Interviewer: How does a binder cover a hydrophobic stretch of helical surface bordered by lysines and arginines? That is the problem posed by this target, a bacterial DUF5082 domain-containing protein.

The target sequence is: MQKKIAKLEQRIKDIKAELTQLGDMRPGSLSTQCRSWGGQYRQLSYTHRGKGHTEYVQDGVKQQVQQELRNYKKFRALTQEWIDTAIQLAKMKVDMQKAQNSKRR

The starting design, an 81-residue minibinder, is: DDDDDDDEDDEDAAKIINYAVDIMFSVWANGGGSEESLRQLRRLIARLRRMQKSSSSRFGAMVTALIEALEEFLEILEAKS

Here is the predicted structure of the unmutated complex.
């Protein structure tokens, strides 16, 4: 029980460290579109305050935009995992208290 | 299907958690937090403290864990700036 708690606390510490190493972020998705004459272009789609937006993305900045989108996805995954882990720790403490109370009765 | 519990408070907890994550992103993405974003986060913490008083021991423990995580997130932001 205490070893599991220590592992979960270490996991939260590791998540915090990963968050501080993230670079620039942007929400959205990147797609490749074709024009009627056969040319291709990259399009960034995102939502701001419930409104959809699209922007052309030049090939010279494509890799930077892709990295920023990956960083955003990682940020959301890390923060979600952090909160889930903290709740698991809280549940374990409550379950230990309930088990102790049952034994006394 | 990864449901450990059929506690009806779990759906409300999921909504609160999603809202908290959205605020955390807003604070992080806006250059380490405008005064408005930080005020929103502090209001969320105050709201959670009120929920903590009206809750069972299990839901209250969840709310306490969320408050702690949000306060630690603020410390990370201050360390970055």
């Amino acid at each position: 029980m205490q070893k599991k708690i220590a592992k979960l606390e270490q996991r939260i510490k590791d998540i915090k460290a990963e968050l501080t190493q993230l670079g620039d972020m942007r929400p959205g998705s990147l797609s490749t579109q074709c024009r009627s004459w056969g040319g291709q272009y990259r399009q960034l789609s995102y939502t701001h305050r419930g409104k959809g937006h699209t922007e052309y993305v030049q090939d010279g900045v494509k890799q930077q935009v892709q990295q920023e989108l990956r960083n955003y996805k990682k940020f959301r995954a890390l923060t979600q995992e952090w909160i889930d882990t903290a709740i698991q720790l809280a549940k374990m403490k409550v379950d230990m208290q309930k088990a102790q109370n049952s034994k006394r009765r | 299907d990864d449901d450990d519990d059929d506690d009806e408070d779990d759906e409300d907890a999921a909504k609160i958690i999603n809202y908290a994550v959205d605020i955390m992103f807003s604070v992080w993405a806006n250059g380490g937090g405008s005064e408005e974003s930080l005020r929103q986060l502090r209001r969320l913490i105050a709201r959670l403290r009120r929920m903590q008083k009206s809750s069972s021991s299990r839901f209250g423990a969840m709310v306490t864990a969320l408050i702690e995580a949000l306060e630690e997130f603020l410390e990370i932001l201050e360390a970055k700036s």

Designer: It meets the target with its first and third helices, using nonpolar side chains and salt bridges. Every structure and binding effect here comes from computation rather than experiment. Each trial edits the incumbent, the best design so far, and is compared with it.

Interviewer: Do Met62Tyr and Ala65Ile together cost us anything in binding?

Designer: Yes, much of the predicted binding is lost. In the binder's third helix, Met62 rests on target Ile87 and Ala65 on target Ala86. The variant has no reliable docked arrangement. Both replacements are bulkier, so crowding is plausible, but either could be responsible.

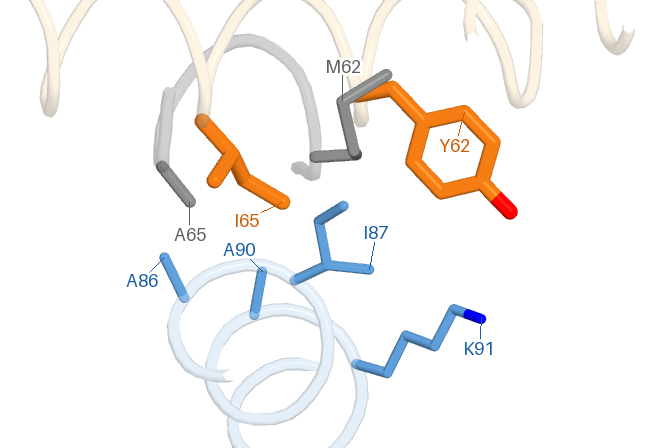
Met62Tyr and Ala65Ile, with old side chains in gray, new ones in orange, and target Ala86, Ile87, Ala90 and Lys91 in blue. Here and below, any dashes link polar atoms that lie close in one sampled model; the text counts only contacts that most of the models share.

Interviewer: Is binding diminished in the Met24Leu variant?

Designer: Yes, sharply, in the prediction. Binder Met24, in the first helix, lies against target Thr79, and with leucine the binder cannot be placed confidently. Leucine is also hydrophobic, which suggests that the fit depends on methionine's flexible, unbranched shape.

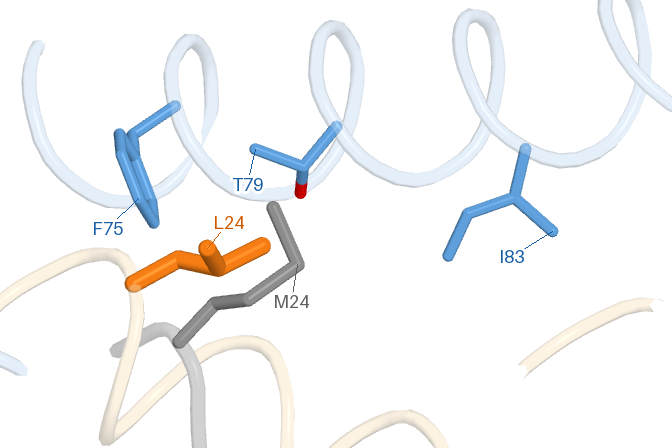
Met24Leu beside target Phe75, Thr79 and Ile83.

Interviewer: Is Arg58Phe predicted to strengthen or weaken binding?

Designer: Neither; predicted binding stays about the same. Arg58, in the binder's third helix, touches target Val94 and sits near the like charges of target Lys91 and Lys98. Phenylalanine removes the binder's charge there and meets target Lys91, Val94 and Asp95, while binder Ala61 settles against target Ala90. The contacts don't explain why this brings no gain. The starting design remains the incumbent.

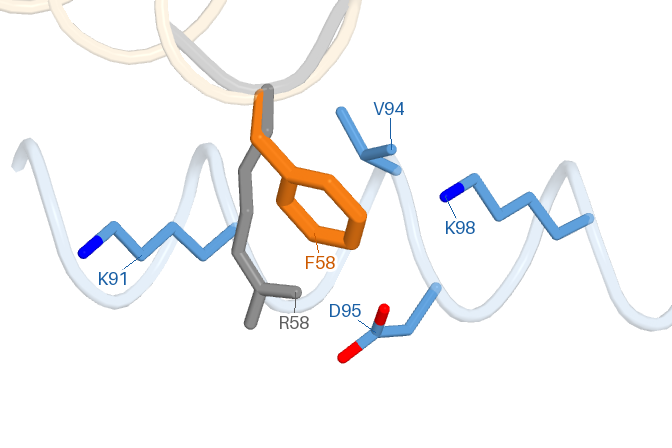
Arg58Phe with target Lys91, Val94, Asp95 and Lys98.

Interviewer: What's the binding outcome of Ala61Leu?

Designer: A predicted improvement. Ala61, in the binder's third helix, only grazes target Ala90 and Val94, whereas leucine sits against both. The longer side chain probably buries more of this nonpolar patch, although binder Ile17 loses its contact with target Ile87. This variant becomes the incumbent.

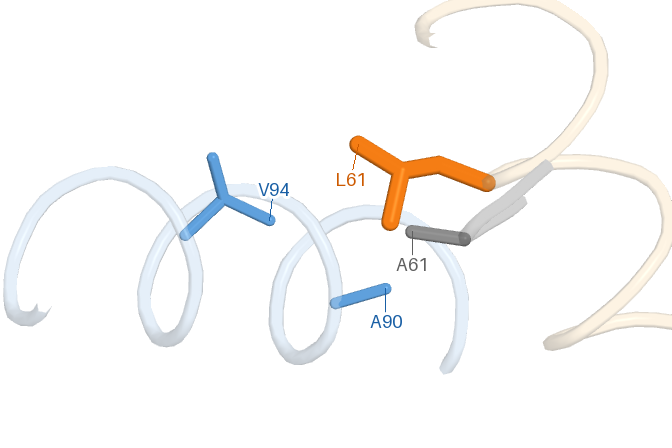
Ala61Leu next to target Ala90 and Val94.

Interviewer: Does pairing Phe25Ile with Leu66Gly cost us any binding?

Designer: Yes, a large loss is predicted. Phe25, in the binder's first helix, contacts target Met25, Pro27, Tyr72 and Phe75, and Leu66, in its third, covers target Ile83. No dependable complex emerges for the variant. Losing an aromatic ring and a whole leucine side chain could leave gaps, and glycine may also loosen the helix.

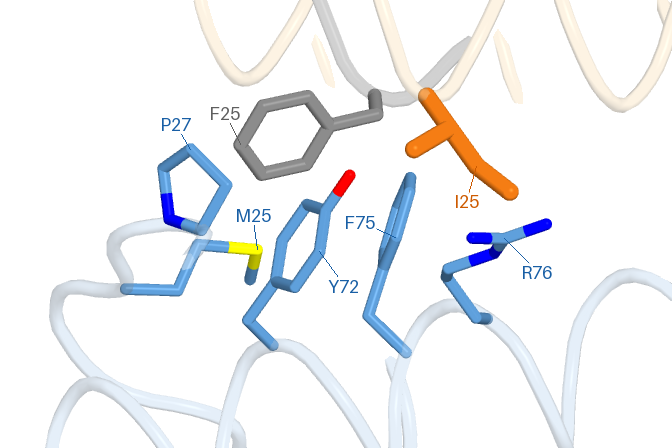
Phe25Ile among target Met25, Pro27, Tyr72 and Phe75.

Interviewer: Is binding diminished with Met24Tyr and Phe73Asn?

Designer: Yes, modelled binding is greatly diminished. Binder Met24 touches target Phe75 and Thr79, while Phe73, in the binder's third helix, meets target Phe75 and Trp82. The variant's placement is uncertain. A rigid tyrosine may not fit where methionine does, and polar asparagine seems a poor partner for those rings, but the effects can't be separated.

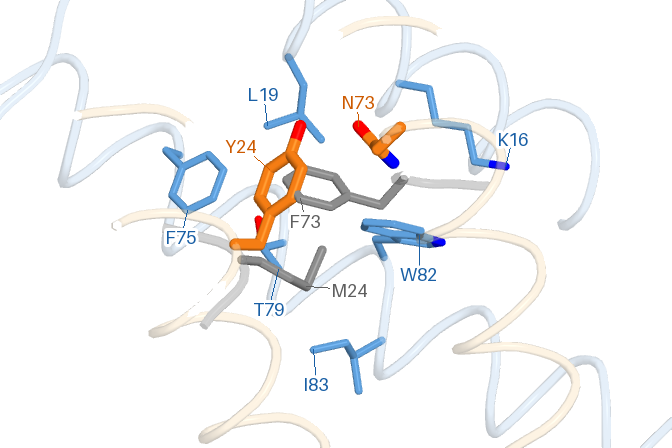
Met24Tyr and Phe73Asn with target Phe75, Thr79 and Trp82.

Interviewer: Are Asp22Lys and Ile76Tyr together predicted to strengthen or weaken binding?

Designer: They are predicted to weaken it severely. Asp22, in the binder's first helix, forms a salt bridge with target Arg76, and Ile76, in its third, lies against target Lys16 and Trp82. Lysine would turn that attraction into repulsion, and tyrosine may be too large. Without a trustworthy structure for the variant, both remain inferences.

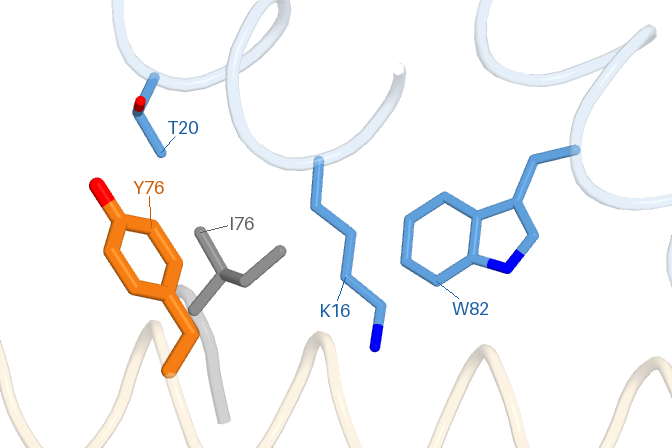
Ile76Tyr, with the variant laid onto the earlier design's pose, near target Lys16, Thr20 and Trp82.

Interviewer: What's the binding outcome of Ala65Lys with Phe73Met?

Designer: A steep predicted reduction. Binder Ala65 sits against target Ala86 and Ile87, an unpromising place for a long, charged side chain. Methionine at binder position 73 gives up the ring that meets target Phe75 and Trp82. Either might explain why the variant finds no convincing fit.

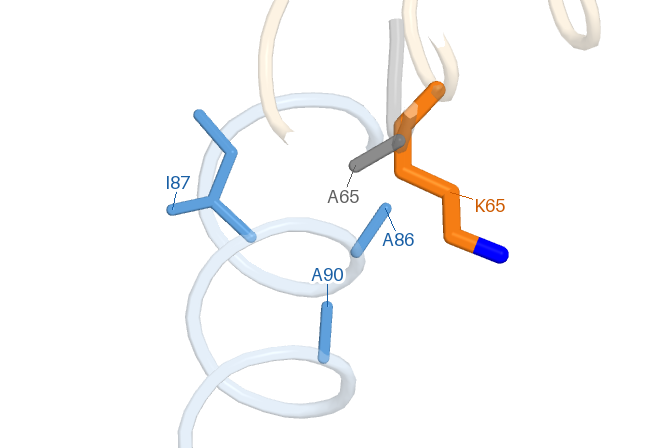
Ala65Lys beside target Ala86, Ile87 and Ala90.

Interviewer: Does Leu66Phe cost us anything in binding?

Designer: Yes, the computed cost is heavy. Binder Leu66 rests on target Ile83, and this edit alone leaves the docking unresolved. Since phenylalanine is hydrophobic too, I infer that the position needs something close to leucine's size and shape, which also fits the earlier glycine variant.

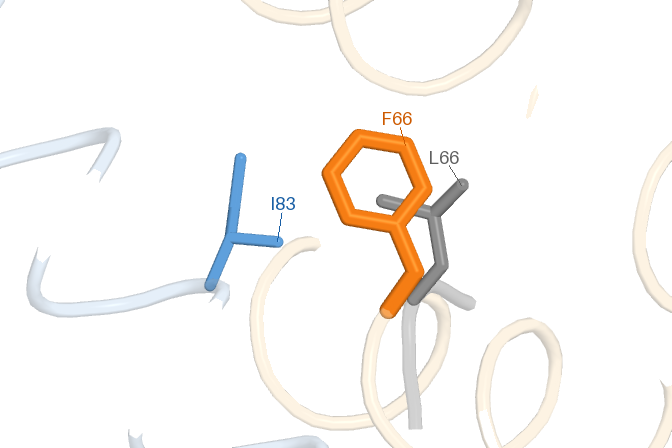
Leu66Phe next to target Ile83.

Interviewer: Is binding diminished in the variant with Phe25Tyr and Ala65Leu?

Designer: Yes, it is expected to be far weaker. Tyrosine adds a hydroxyl to the ring facing target Met25, Pro27, Tyr72 and Phe75, while leucine adds bulk where alanine already reaches target Ala86 and Ile87. The new contacts can't be assigned. Crowding at binder position 65 would fit the earlier trials, though none isolates it.

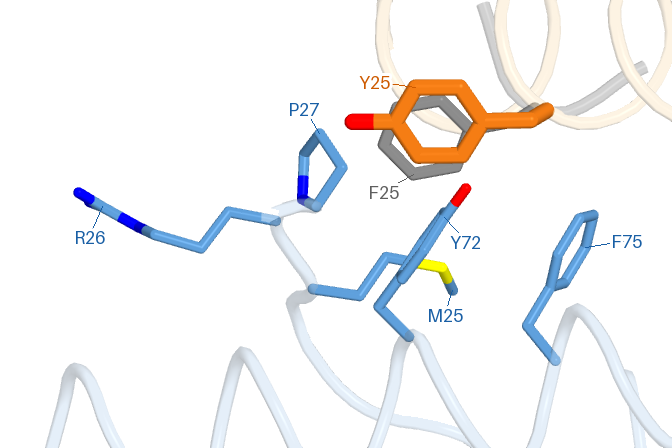
Phe25Tyr with target Met25, Arg26, Pro27, Tyr72 and Phe75.

Interviewer: Is Phe25Tyr with Ser57Glu predicted to strengthen or weaken binding?

Designer: It is predicted to strengthen it, and both edits join the incumbent. Binder Tyr25 keeps the partners that phenylalanine has. Ser57, in the binder's third helix, has no consistent partner, but glutamate forms a salt bridge with target Lys98. That bridge may supply the gain, though neither edit is tested alone. Tyrosine's acceptance here also points to Ala65Leu as the likelier problem in the previous trial.

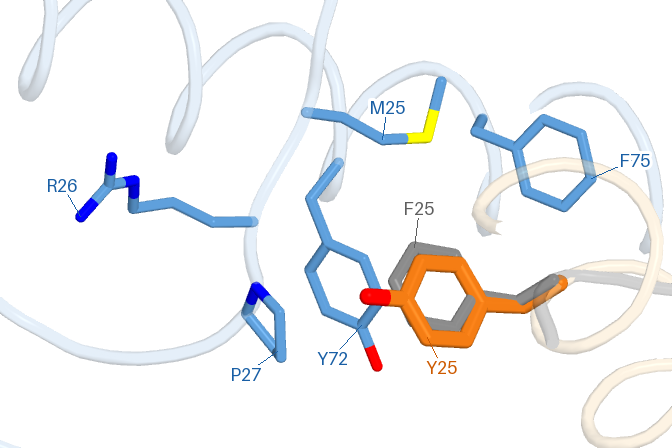
Phe25Tyr among target Met25, Arg26, Pro27, Tyr72 and Phe75.

Interviewer: What's the binding outcome of Val21Asn plus Met24Trp?

Designer: A large reduction in predicted binding. In the binder's first helix, Val21 leans on target Arg76, and Met24 now touches target Phe75, Thr79 and Trp82. The variant has no well-defined bound position. Tryptophan may overfill methionine's space, while asparagine sacrifices nonpolar surface and is a poor helix former.

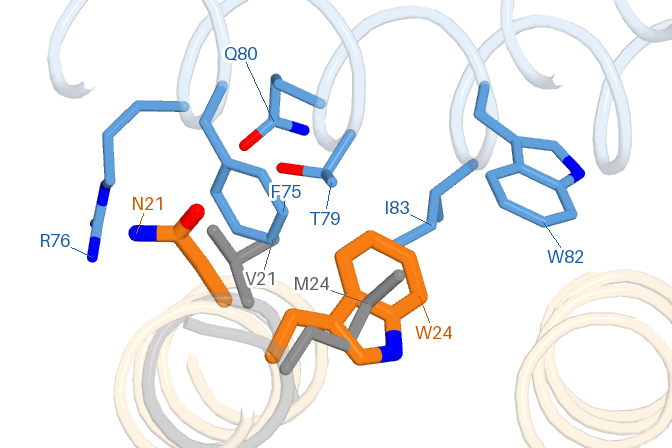
Val21Asn and Met24Trp, superimposed on the earlier design's pose, with target Phe75, Arg76, Thr79 and Trp82.

Interviewer: Do Val21Trp and Leu61Tyr cost us any binding?

Designer: Yes, a great deal, according to the prediction. Large aromatic rings replace binder Val21, beside target Arg76, and binder Leu61, on target Ala90 and Val94. One or both may hold the helices away from the target, but the modelled complex is too uncertain to tell.

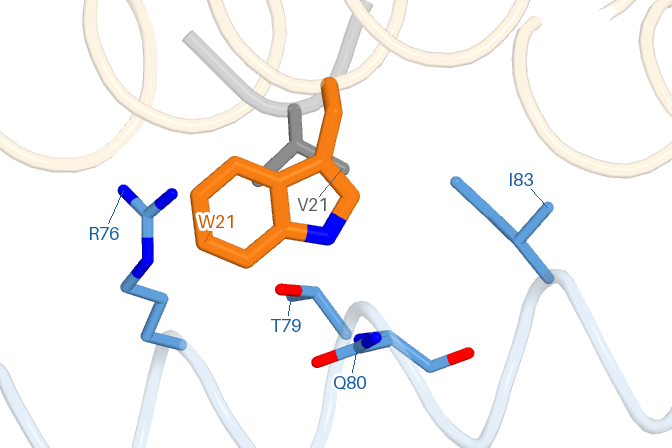
Val21Trp near target Arg76, Thr79, Gln80 and Ile83.

Interviewer: Is binding diminished with Ala65Gly and Ile76Leu?

Designer: No; predicted binding is enhanced, and both edits enter the incumbent. Binder Ile76 contacts only target Lys16 at this stage, whereas leucine also reaches target Thr20 and Trp82. Binder Gly65 merely brushes target Ala86 and Ile87, which alanine rests on, along with target Ala90. Binder Thr64 gains contact with target Ala90 and binder Ala69 with target Ile83, while binder Met24 loses target Trp82. Glycine may let the helix sit closer, but the benefit could come from either edit.

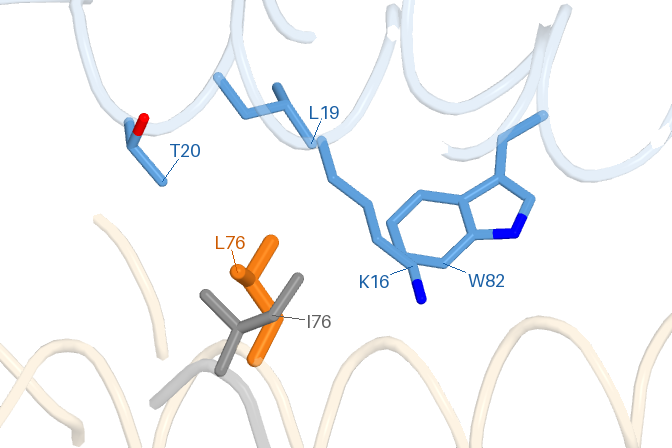
Ile76Leu with target Lys16, Leu19, Thr20 and Trp82.

Interviewer: Are Val21Leu and Arg58His predicted to strengthen or weaken binding?

Designer: Neither; computed binding is about level, so the incumbent stays. Binder Leu21 keeps valine's contact with target Arg76 and adds target Thr79, Gln80 and Ile83, but binder Met24 loses target Phe75, perhaps offsetting that. Binder Arg58 has no lasting contact by now, and histidine only skims target Lys91.

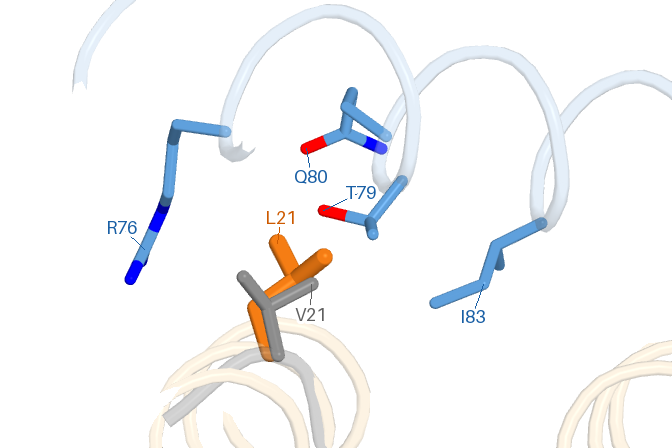
Val21Leu beside target Arg76, Thr79, Gln80 and Ile83.

Interviewer: What's the binding outcome of Ala29Ser with Ala69Val?

Designer: No meaningful shift is predicted, and neither edit is kept. Position 29, in the binder's first helix, makes no regular target contact with either side chain. In its third helix, Val69 meets target Trp82 and Ile83, just as alanine does. Binder Met24 regains target Trp82, while binder Leu76 loses it and binder Thr64 loses target Ala90. The packing seems to be redistributed without net benefit.

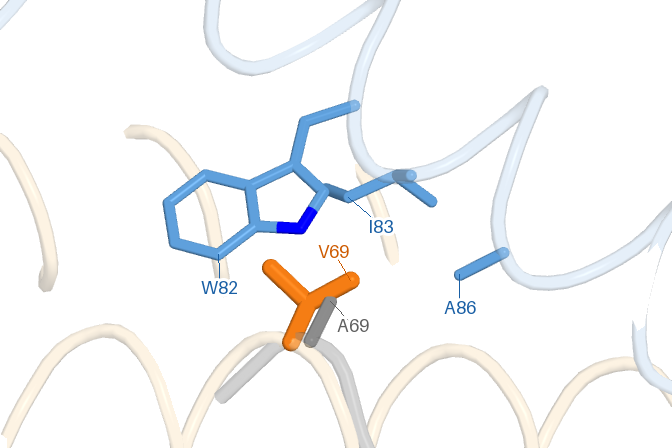
Ala69Val with target Trp82, Ile83 and Ala86.

Interviewer: Which design is best overall?

Designer: The incumbent carrying Phe25Tyr, Ser57Glu, Ala61Leu, Ala65Gly and Ile76Leu. It is predicted to bind far better than the start, with a confidently modelled interface.

Its sequence is: DDDDDDDEDDEDAAKIINYAVDIMYSVWANGGGSEESLRQLRRLIARLRRMQKSSSERFGLMVTGLIEALEEFLELLEAKS

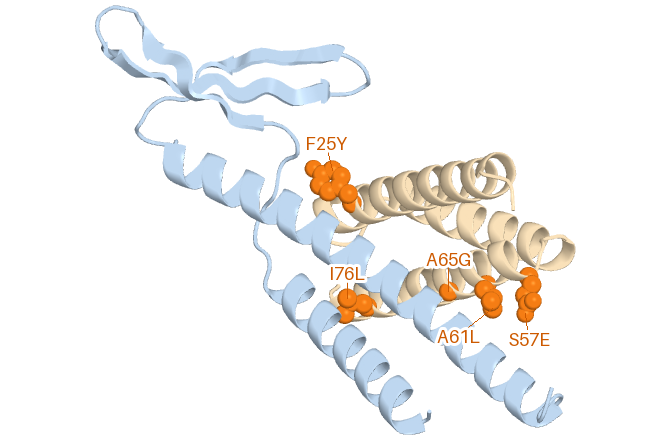
The whole final complex, with the target in pale blue, the binder in pale orange, and side chains that differ from the start as orange spheres.

Interviewer: So what does this target want from a binder?

Designer: The predictions favor closely fitted nonpolar side chains with acidic ones around them. On the binder's first helix, that means flexible Met24 against target Phe75 and Thr79, and an aromatic ring at 25 against target Met25, Pro27, Tyr72 and Phe75. Binder Trp28 and Ile17, both untested, cover target Leu19 and Ile83 respectively.

On the binder's third helix, they favor leucines at 61, 66 and 76, facing target Val94, Ile83 and Trp82 respectively, and a very small residue at 65. Binder Met62 stays on target Ile87, and binder Phe73 on target Phe75 and Trp82. Binder Asp22, Glu57 and Glu72 pair with target Arg76, Lys98 and Lys16, in that order.

The clearest edits to avoid are Met24Leu and Leu66Phe, each of which sharply lowers predicted binding despite staying hydrophobic. Paired edits also argue, less directly, against bulk at binder position 65, losing the rings at 25 or 73, and reversing the charge at 22. Added size is favored where a side chain falls just short of a nonpolar patch, as at binder position 61, but extra contacts alone do not guarantee a predicted gain.